The target is 5-carboxymethyl-2-hydroxymuconate isomerase from Pseudomonadota.

Target sequence: MPHLTIEYSNNLGTTLAPALLHAANEALMHTGQFQEADIKSRAIGFDHFAIGTADKARAFVAAKLSILGGRTAGTKREIAQALLAALETAIAADGLELQTSVEILDIDRDSYAKSHRQG

Starting minibinder: SAEGFRAQQRAAFRLAQFLLAEYRRMGGDPEFREQIDRHLRSWHARGLLDDDDYRAFRRRLAQ

Structure prediction before any mutation:
Amino acid sequence: MPHLTIEYSNNLGTTLAPALLHAANEALMHTGQFQEADIKSRAIGFDHFAIGTADKARAFVAAKLSILGGRTAGTKREIAQALLAALETAIAADGLELQTSVEILDIDRDSYAKSHRQG
Amino acid sequence: SAEGFRAQQRAAFRLAQFLLAEYRRMGGDPEFREQIDRHLRSWHARGLLDDDDYRAFRRRLAQ
Repeated sequence: MPHLTIEYSNNLGTTLAPALLHAANEALMHTGQFQEADIKSRAIGFDHFAIGTADKARAFVAAKLSILGGRTAGTKREIAQALLAALETAIAADGLELQTSVEILDIDRDSYAKSHRQG
Repeated sequence: SAEGFRAQQRAAFRLAQFLLAEYRRMGGDPEFREQIDRHLRSWHARGLLDDDDYRAFRRRLAQ
């Protein structure tokens, strides 16, 4: 951990992922909560998406961050706010109605397994 | 806040540097160039890049 998944609507651009991933990883490093090499992030853009039922130009970016449990709600809120700010900086929406969200998900420490090979 | 805005300015500058490096590593992909141009215009319009930095990044993108 941490594991970051970013889902977004492809009307934001097909090459948005490098910007989102770089900005997100930097923000997570700056929190001081994580070791640099442990931050694993991925992004996927959707060609097929819908936001409500209105016929309007709309976009979304949805981030989910899975981290080991045990942090306070206040700490998780600070991490989420830092990540949200970084994603907002990295997005060029060009007049689209944009919704960006960050959700922190606790990993149960008693059921988490990990392996590391130095390579 | 003024501190939050300055942090965004620094983040935008670092991200611009990163995207230009990726553009060159990929051999100058035209779709990636267009995305970088969109980012630079957006950051400039938002005040996250000043005129000098914006022009400098635009010149590097055009190379």

All structures and binding outcomes described here are computed predictions rather than measurements.

The first variant is E31R/F32N/R38A. Binder E31 grazes target T14 and T15, F32 rests against target T15 and P18, and R38 hydrogen-bonds to the target backbone at L12 and A92 while pairing with target D94. The variant comes out behind the starting design in the prediction. N32 hydrogen-bonds to target T14 but loses P18, and R31 and A38 hardly reach the target. The lost aromatic packing and arginine bonds plausibly outweigh the gains.

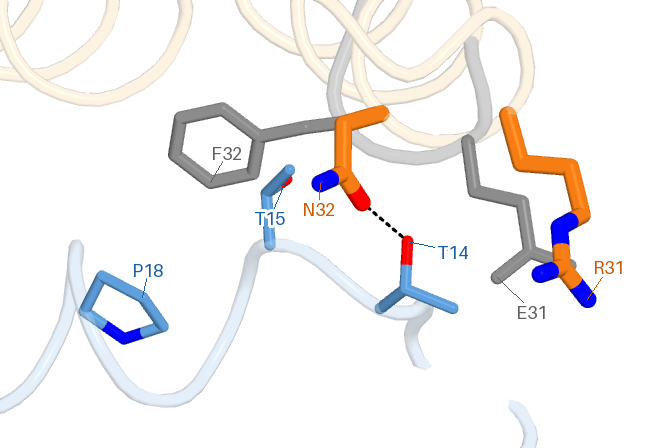
F32N and E31R near target T14, T15 and P18, with old side chains gray, new ones orange and target residues blue. The close-ups each come from a single predicted structure, whose polar contacts are dashed; the text goes by what most predictions agree on, which may be fewer bonds.

F18S replaces a ring on binder helix 1 that lies against target P18 and H22. In the prediction it comes out far behind the incumbent, still the starting design. No reliable binding pose remains, probably because a small, polar serine cannot cover those two target rings.

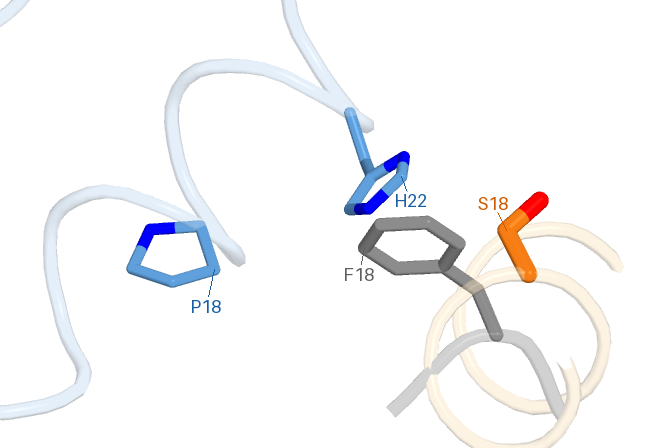
F18S beside target P18 and H22.

R46V changes a helix 2 arginine that hydrogen-bonds to the target backbone at E88 and I91. The prediction puts it behind. Valine makes no lasting contact, as expected of a short side chain with no hydrogen-bond donor.

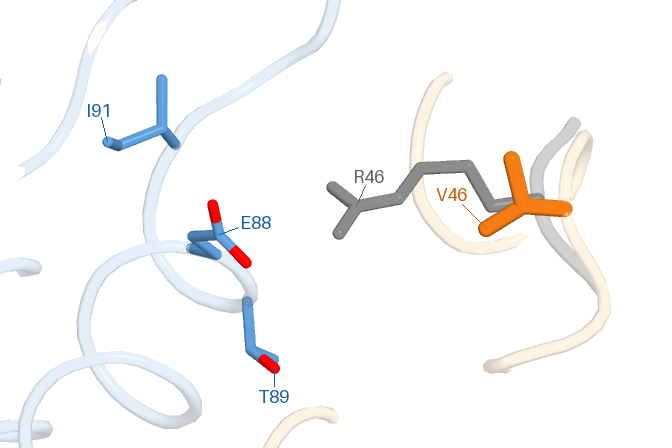
R46V beside target E88, T89 and I91.

F18H/Q35S/R38Y alters the ring on target P18 and H22, a glutamine against target T15, and the arginine bonded to target L12, A92 and D94. This variant comes out behind. H18 keeps only target H22, S35 adds a hydrogen bond to target T15, and Y38 simply leans on target A92. The added bond apparently cannot make up for the losses.

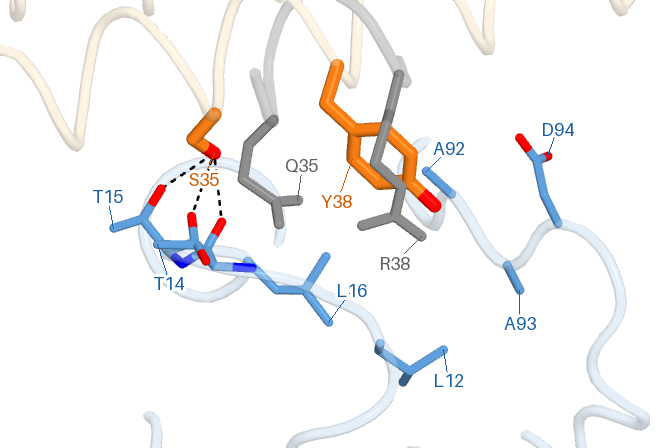
R38Y and Q35S with target residues including L12, T15, A92 and D94.

In A12H/F32I/Q35L, the original alanine skims target T89, while F32 and Q35 share target T15 and F32 also meets target P18. The variant falls far behind in the prediction, with no dependable pose. Crowding by histidine or loss of the aromatic ring could be responsible, but the effects cannot be separated.

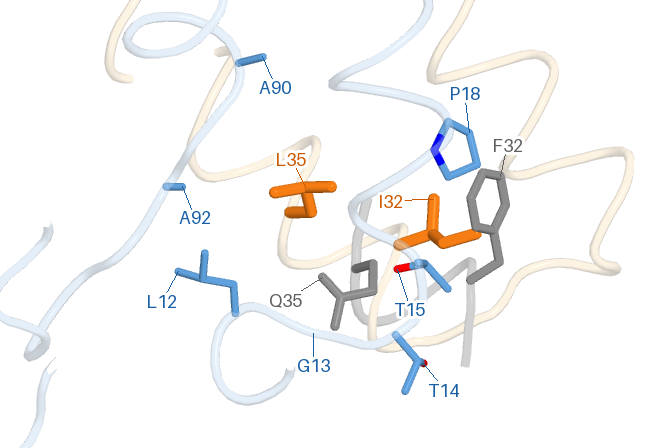
Q35L and F32I with target residues including T15 and P18.

A45R lengthens a helix 2 residue that has no stable contact with the target. It comes out ahead in the prediction and becomes the incumbent. R45 forms a salt bridge with target D94, suggesting that a long, positive side chain can reach a loop carboxylate that alanine cannot.

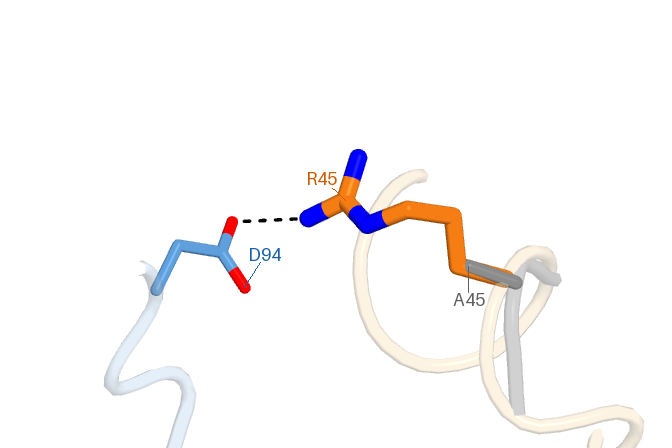
A45R beside target D94.

A7E/Q35M/H39Q changes an alanine off the interface, the glutamine against target T15, and a histidine hydrogen-bonded to the backbone of target A90. The prediction places it level with the incumbent, which is retained. E7 makes no contact, and M35 and Q39 reproduce the old ones, which may explain the tie.

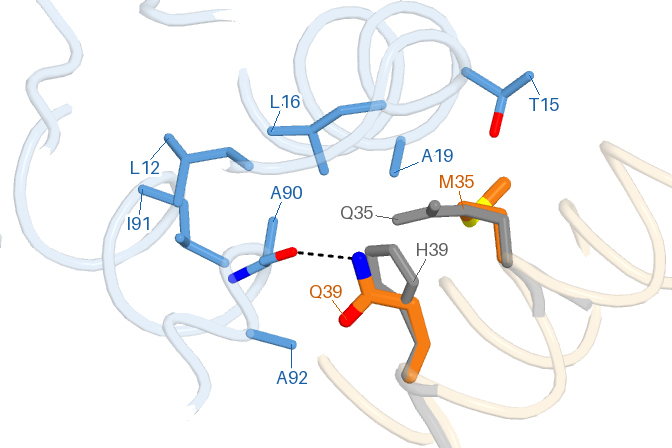
H39Q and Q35M with target residues including T15 and A90.

Q8I/R14H/R45G replaces a glutamine that brushes target T89 and two arginines, R14 paired with target E26 and R45 with target D94. It comes out far behind. I8 now sits against target T89, but H14 only grazes the target and G45 has no contact. Losing both salt bridges is the likely cost.

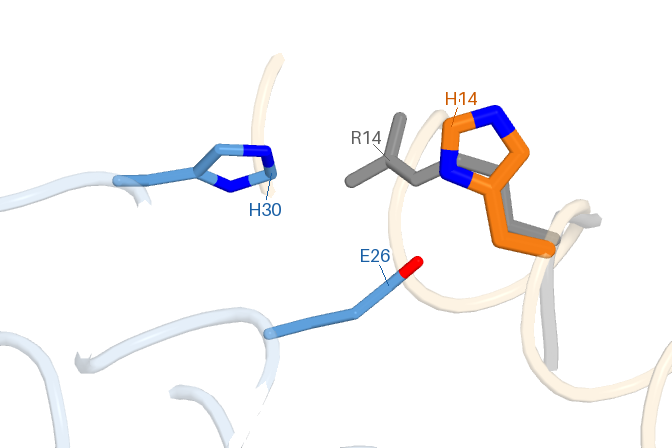
R14H beside target E26 and H30.

In E34A/Q35M/H39L, the glutamate has no steady partner, Q35 meets target T15, and H39 bonds to the backbone of target A90. This combination comes out ahead in the prediction and is carried forward. L39 nestles against target A90, I91 and A92, M35 touches the target only lightly, and A34 stays clear. Binder S42 loses target A92, and R46 its bond to target I91. Nonpolar packing or alanine's preference for helices may compensate, though neither is isolated.

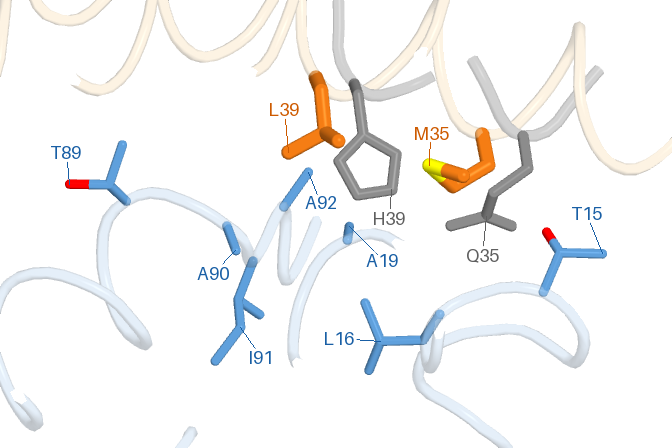
H39L and Q35M with target residues including T15, A90, I91 and A92.

D29P/L39F/R46M alters a loop aspartate without target contacts, the leucine on target A90 to A92, and the arginine bonded to the backbone of target E88. The prediction leaves it far behind. F39 keeps leucine's contacts and adds target A19, while neither P29 nor M46 engages the target. The lost arginine bond probably contributes, as with R46V; the larger ring or a stiffer loop may also matter.

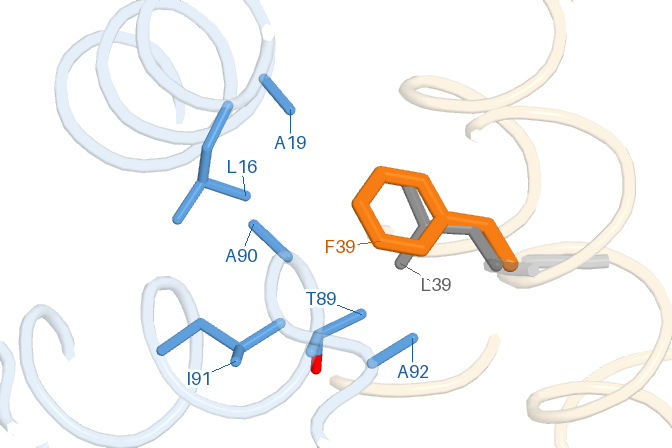
L39F with target residues including A19, A90, I91 and A92.

A34E/I36V/L39H changes two helix 2 residues off the interface and the leucine on target A90 to A92. It comes out about even, so the incumbent stands. H39 bonds to the backbone of target A90 and touches A92, while binder S42 and R46 recover their lost contacts. These polar interactions seem a fair exchange for leucine's packing.

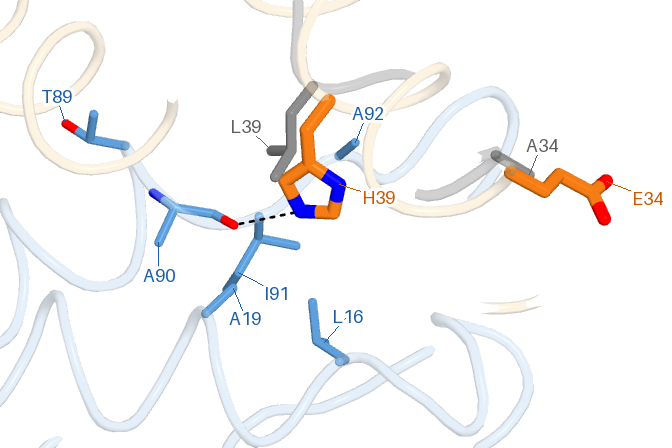
L39H and A34E with target residues including A90, I91 and A92.

L19P substitutes a helix 1 leucine that rests on target A19. The variant lands far behind in the prediction and cannot be placed reliably on the target. Proline lacks a backbone amide hydrogen, so it probably distorts the helix as well as removing a nonpolar contact.

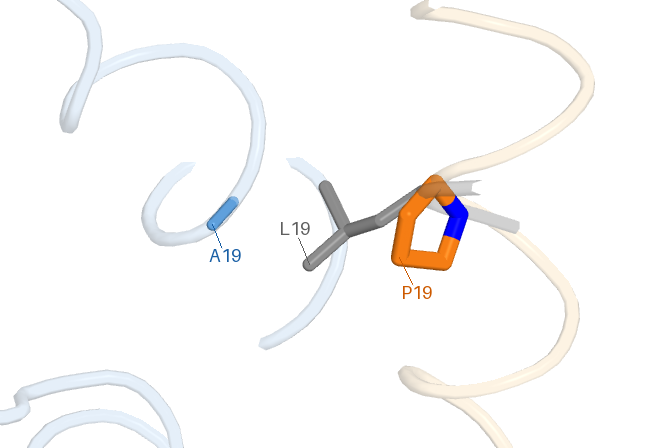
Binder L19P beside target A19.

G4A/Q8A/L39H replaces a glycine with no target partner, the glutamine brushing target T89, and the leucine on target A90 to A92. It comes out ahead in the prediction and takes over as incumbent. H39, S42 and R46 regain the same contacts as in A34E/I36V/L39H, and the alanines add none. Since that earlier variant only tied, contacts alone do not explain the gain; the alanines may stabilize helix 1.

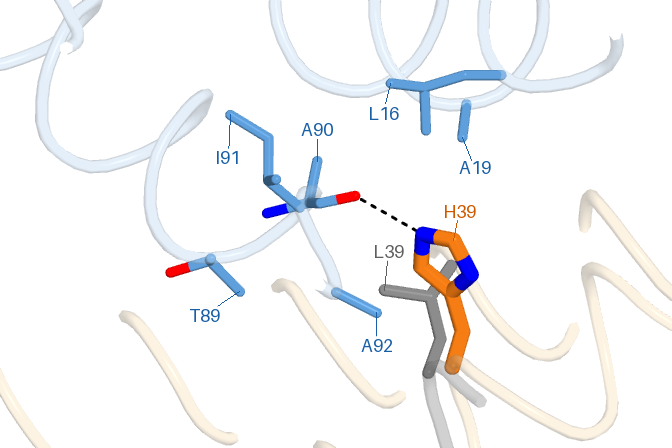
L39H with target residues including A90, I91 and A92.

R46P removes the arginine bonded to the target backbone at E88 and I91. In the prediction, it comes out far behind. Like valine, proline holds no contact here, and its larger penalty may reflect added disruption of helix 2.

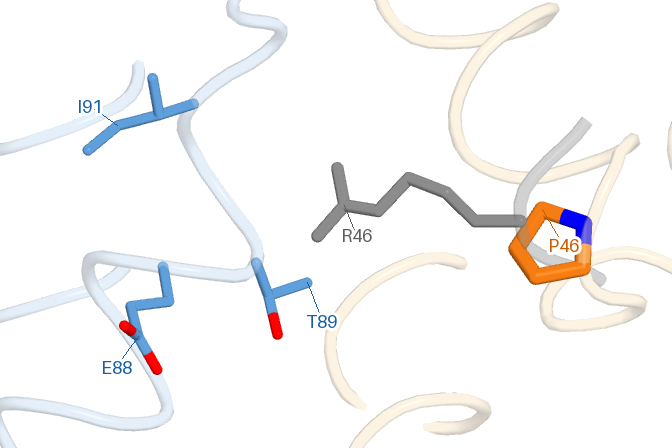
R46P beside target E88, T89 and I91.

F5L/A8R/H39Y changes a phenylalanine off the interface, an alanine skimming target T89, and the histidine at target A90 and A92. The variant finishes far behind. L5 and R8 gain no contacts, and Y39 lies against target A19, A90 and A92 without the backbone hydrogen bond. A large ring may fit poorly here, although both tyrosine and phenylalanine come with other substitutions.

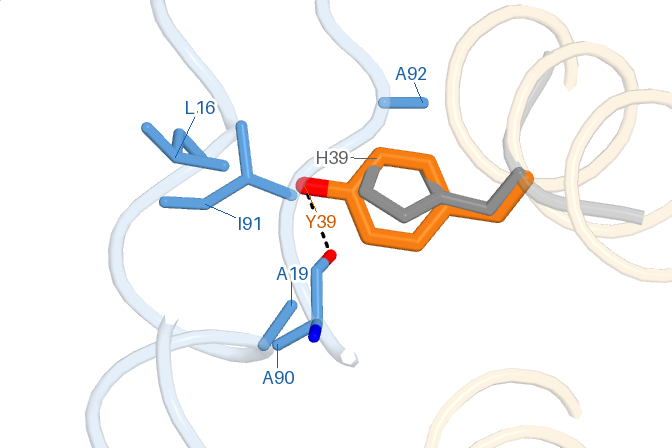
H39Y with target residues including A19, A90 and A92.

L15K exchanges a helix 1 leucine seated among target A19, H22 and A90. The prediction ranks it far behind, and no trustworthy pose emerges. Burying a charge in this largely nonpolar patch is the probable cause.

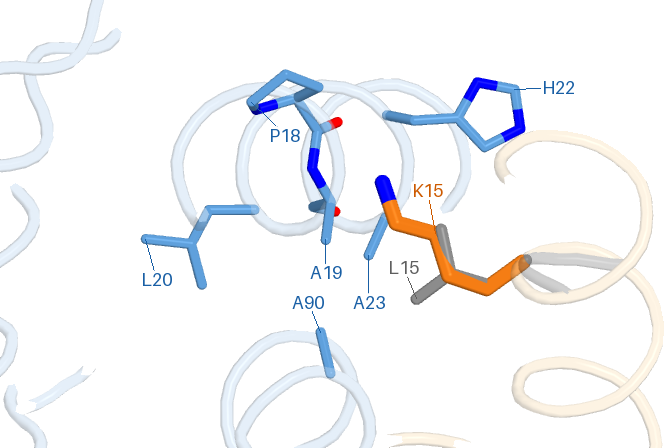
L15K, laid onto the earlier design's pose, with target residues including A19, H22 and A90.

R14Q replaces the arginine that lies along target E26 and forms a salt bridge with it. It comes out behind in the prediction. The shorter, neutral glutamine keeps no steady contact, suggesting that this position needs reach and positive charge.

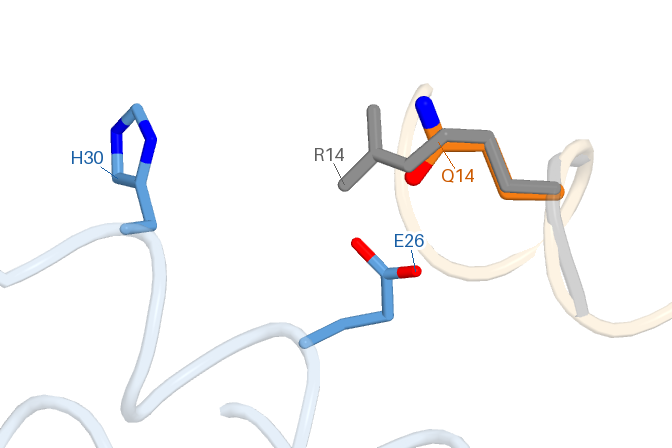
R14Q beside target E26 and H30.

The best design overall carries G4A/Q8A/E34A/Q35M/A45R. It comes out far ahead of the start in the prediction, with a confidently modelled interface.

Final sequence: SAEAFRAAQRAAFRLAQFLLAEYRRMGGDPEFRAMIDRHLRSWHRRGLLDDDDYRAFRRRLAQ

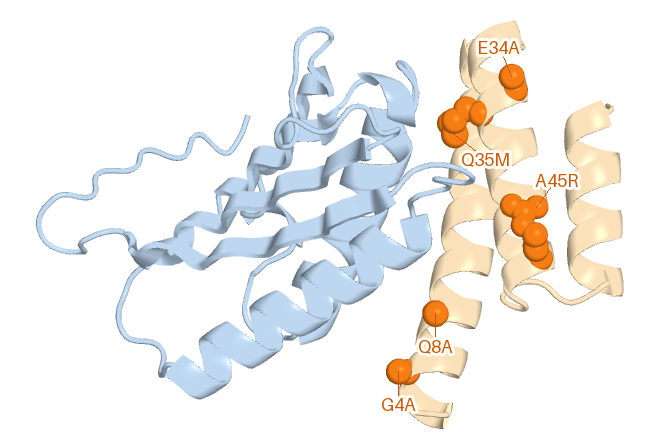
The final complex, with the target pale blue, the binder pale orange and side chains that differ from the start as orange spheres.

Against this target, the predictions favor a nonpolar center on binder helix 1: leucines at 15 and 19 and phenylalanine at 18, together covering target P18, A19, H22 and A90, with binder F32 also on target P18. Around it they favor long, positive side chains: R14 for target E26, R45 for target D94, and R46 for the target backbone at E88 and I91. Binder S42 on target A92 and W43 on the backbone of target T89 complete the interface, though neither is varied. Both variants lacking binder R38 fall behind, but they carry other substitutions, and it is not among the final design's main contacts.

Binder position 39 appears to accept either a backbone hydrogen bond from histidine or glutamine, or packing from leucine. Alanines at the peripheral positions 4, 8 and 34 accompany gains, possibly by supporting the helices. The predictions disfavor polar or charged residues in the nonpolar center, loss of the surrounding arginines, proline in either contacting helix and, less certainly, large aromatic rings at position 39.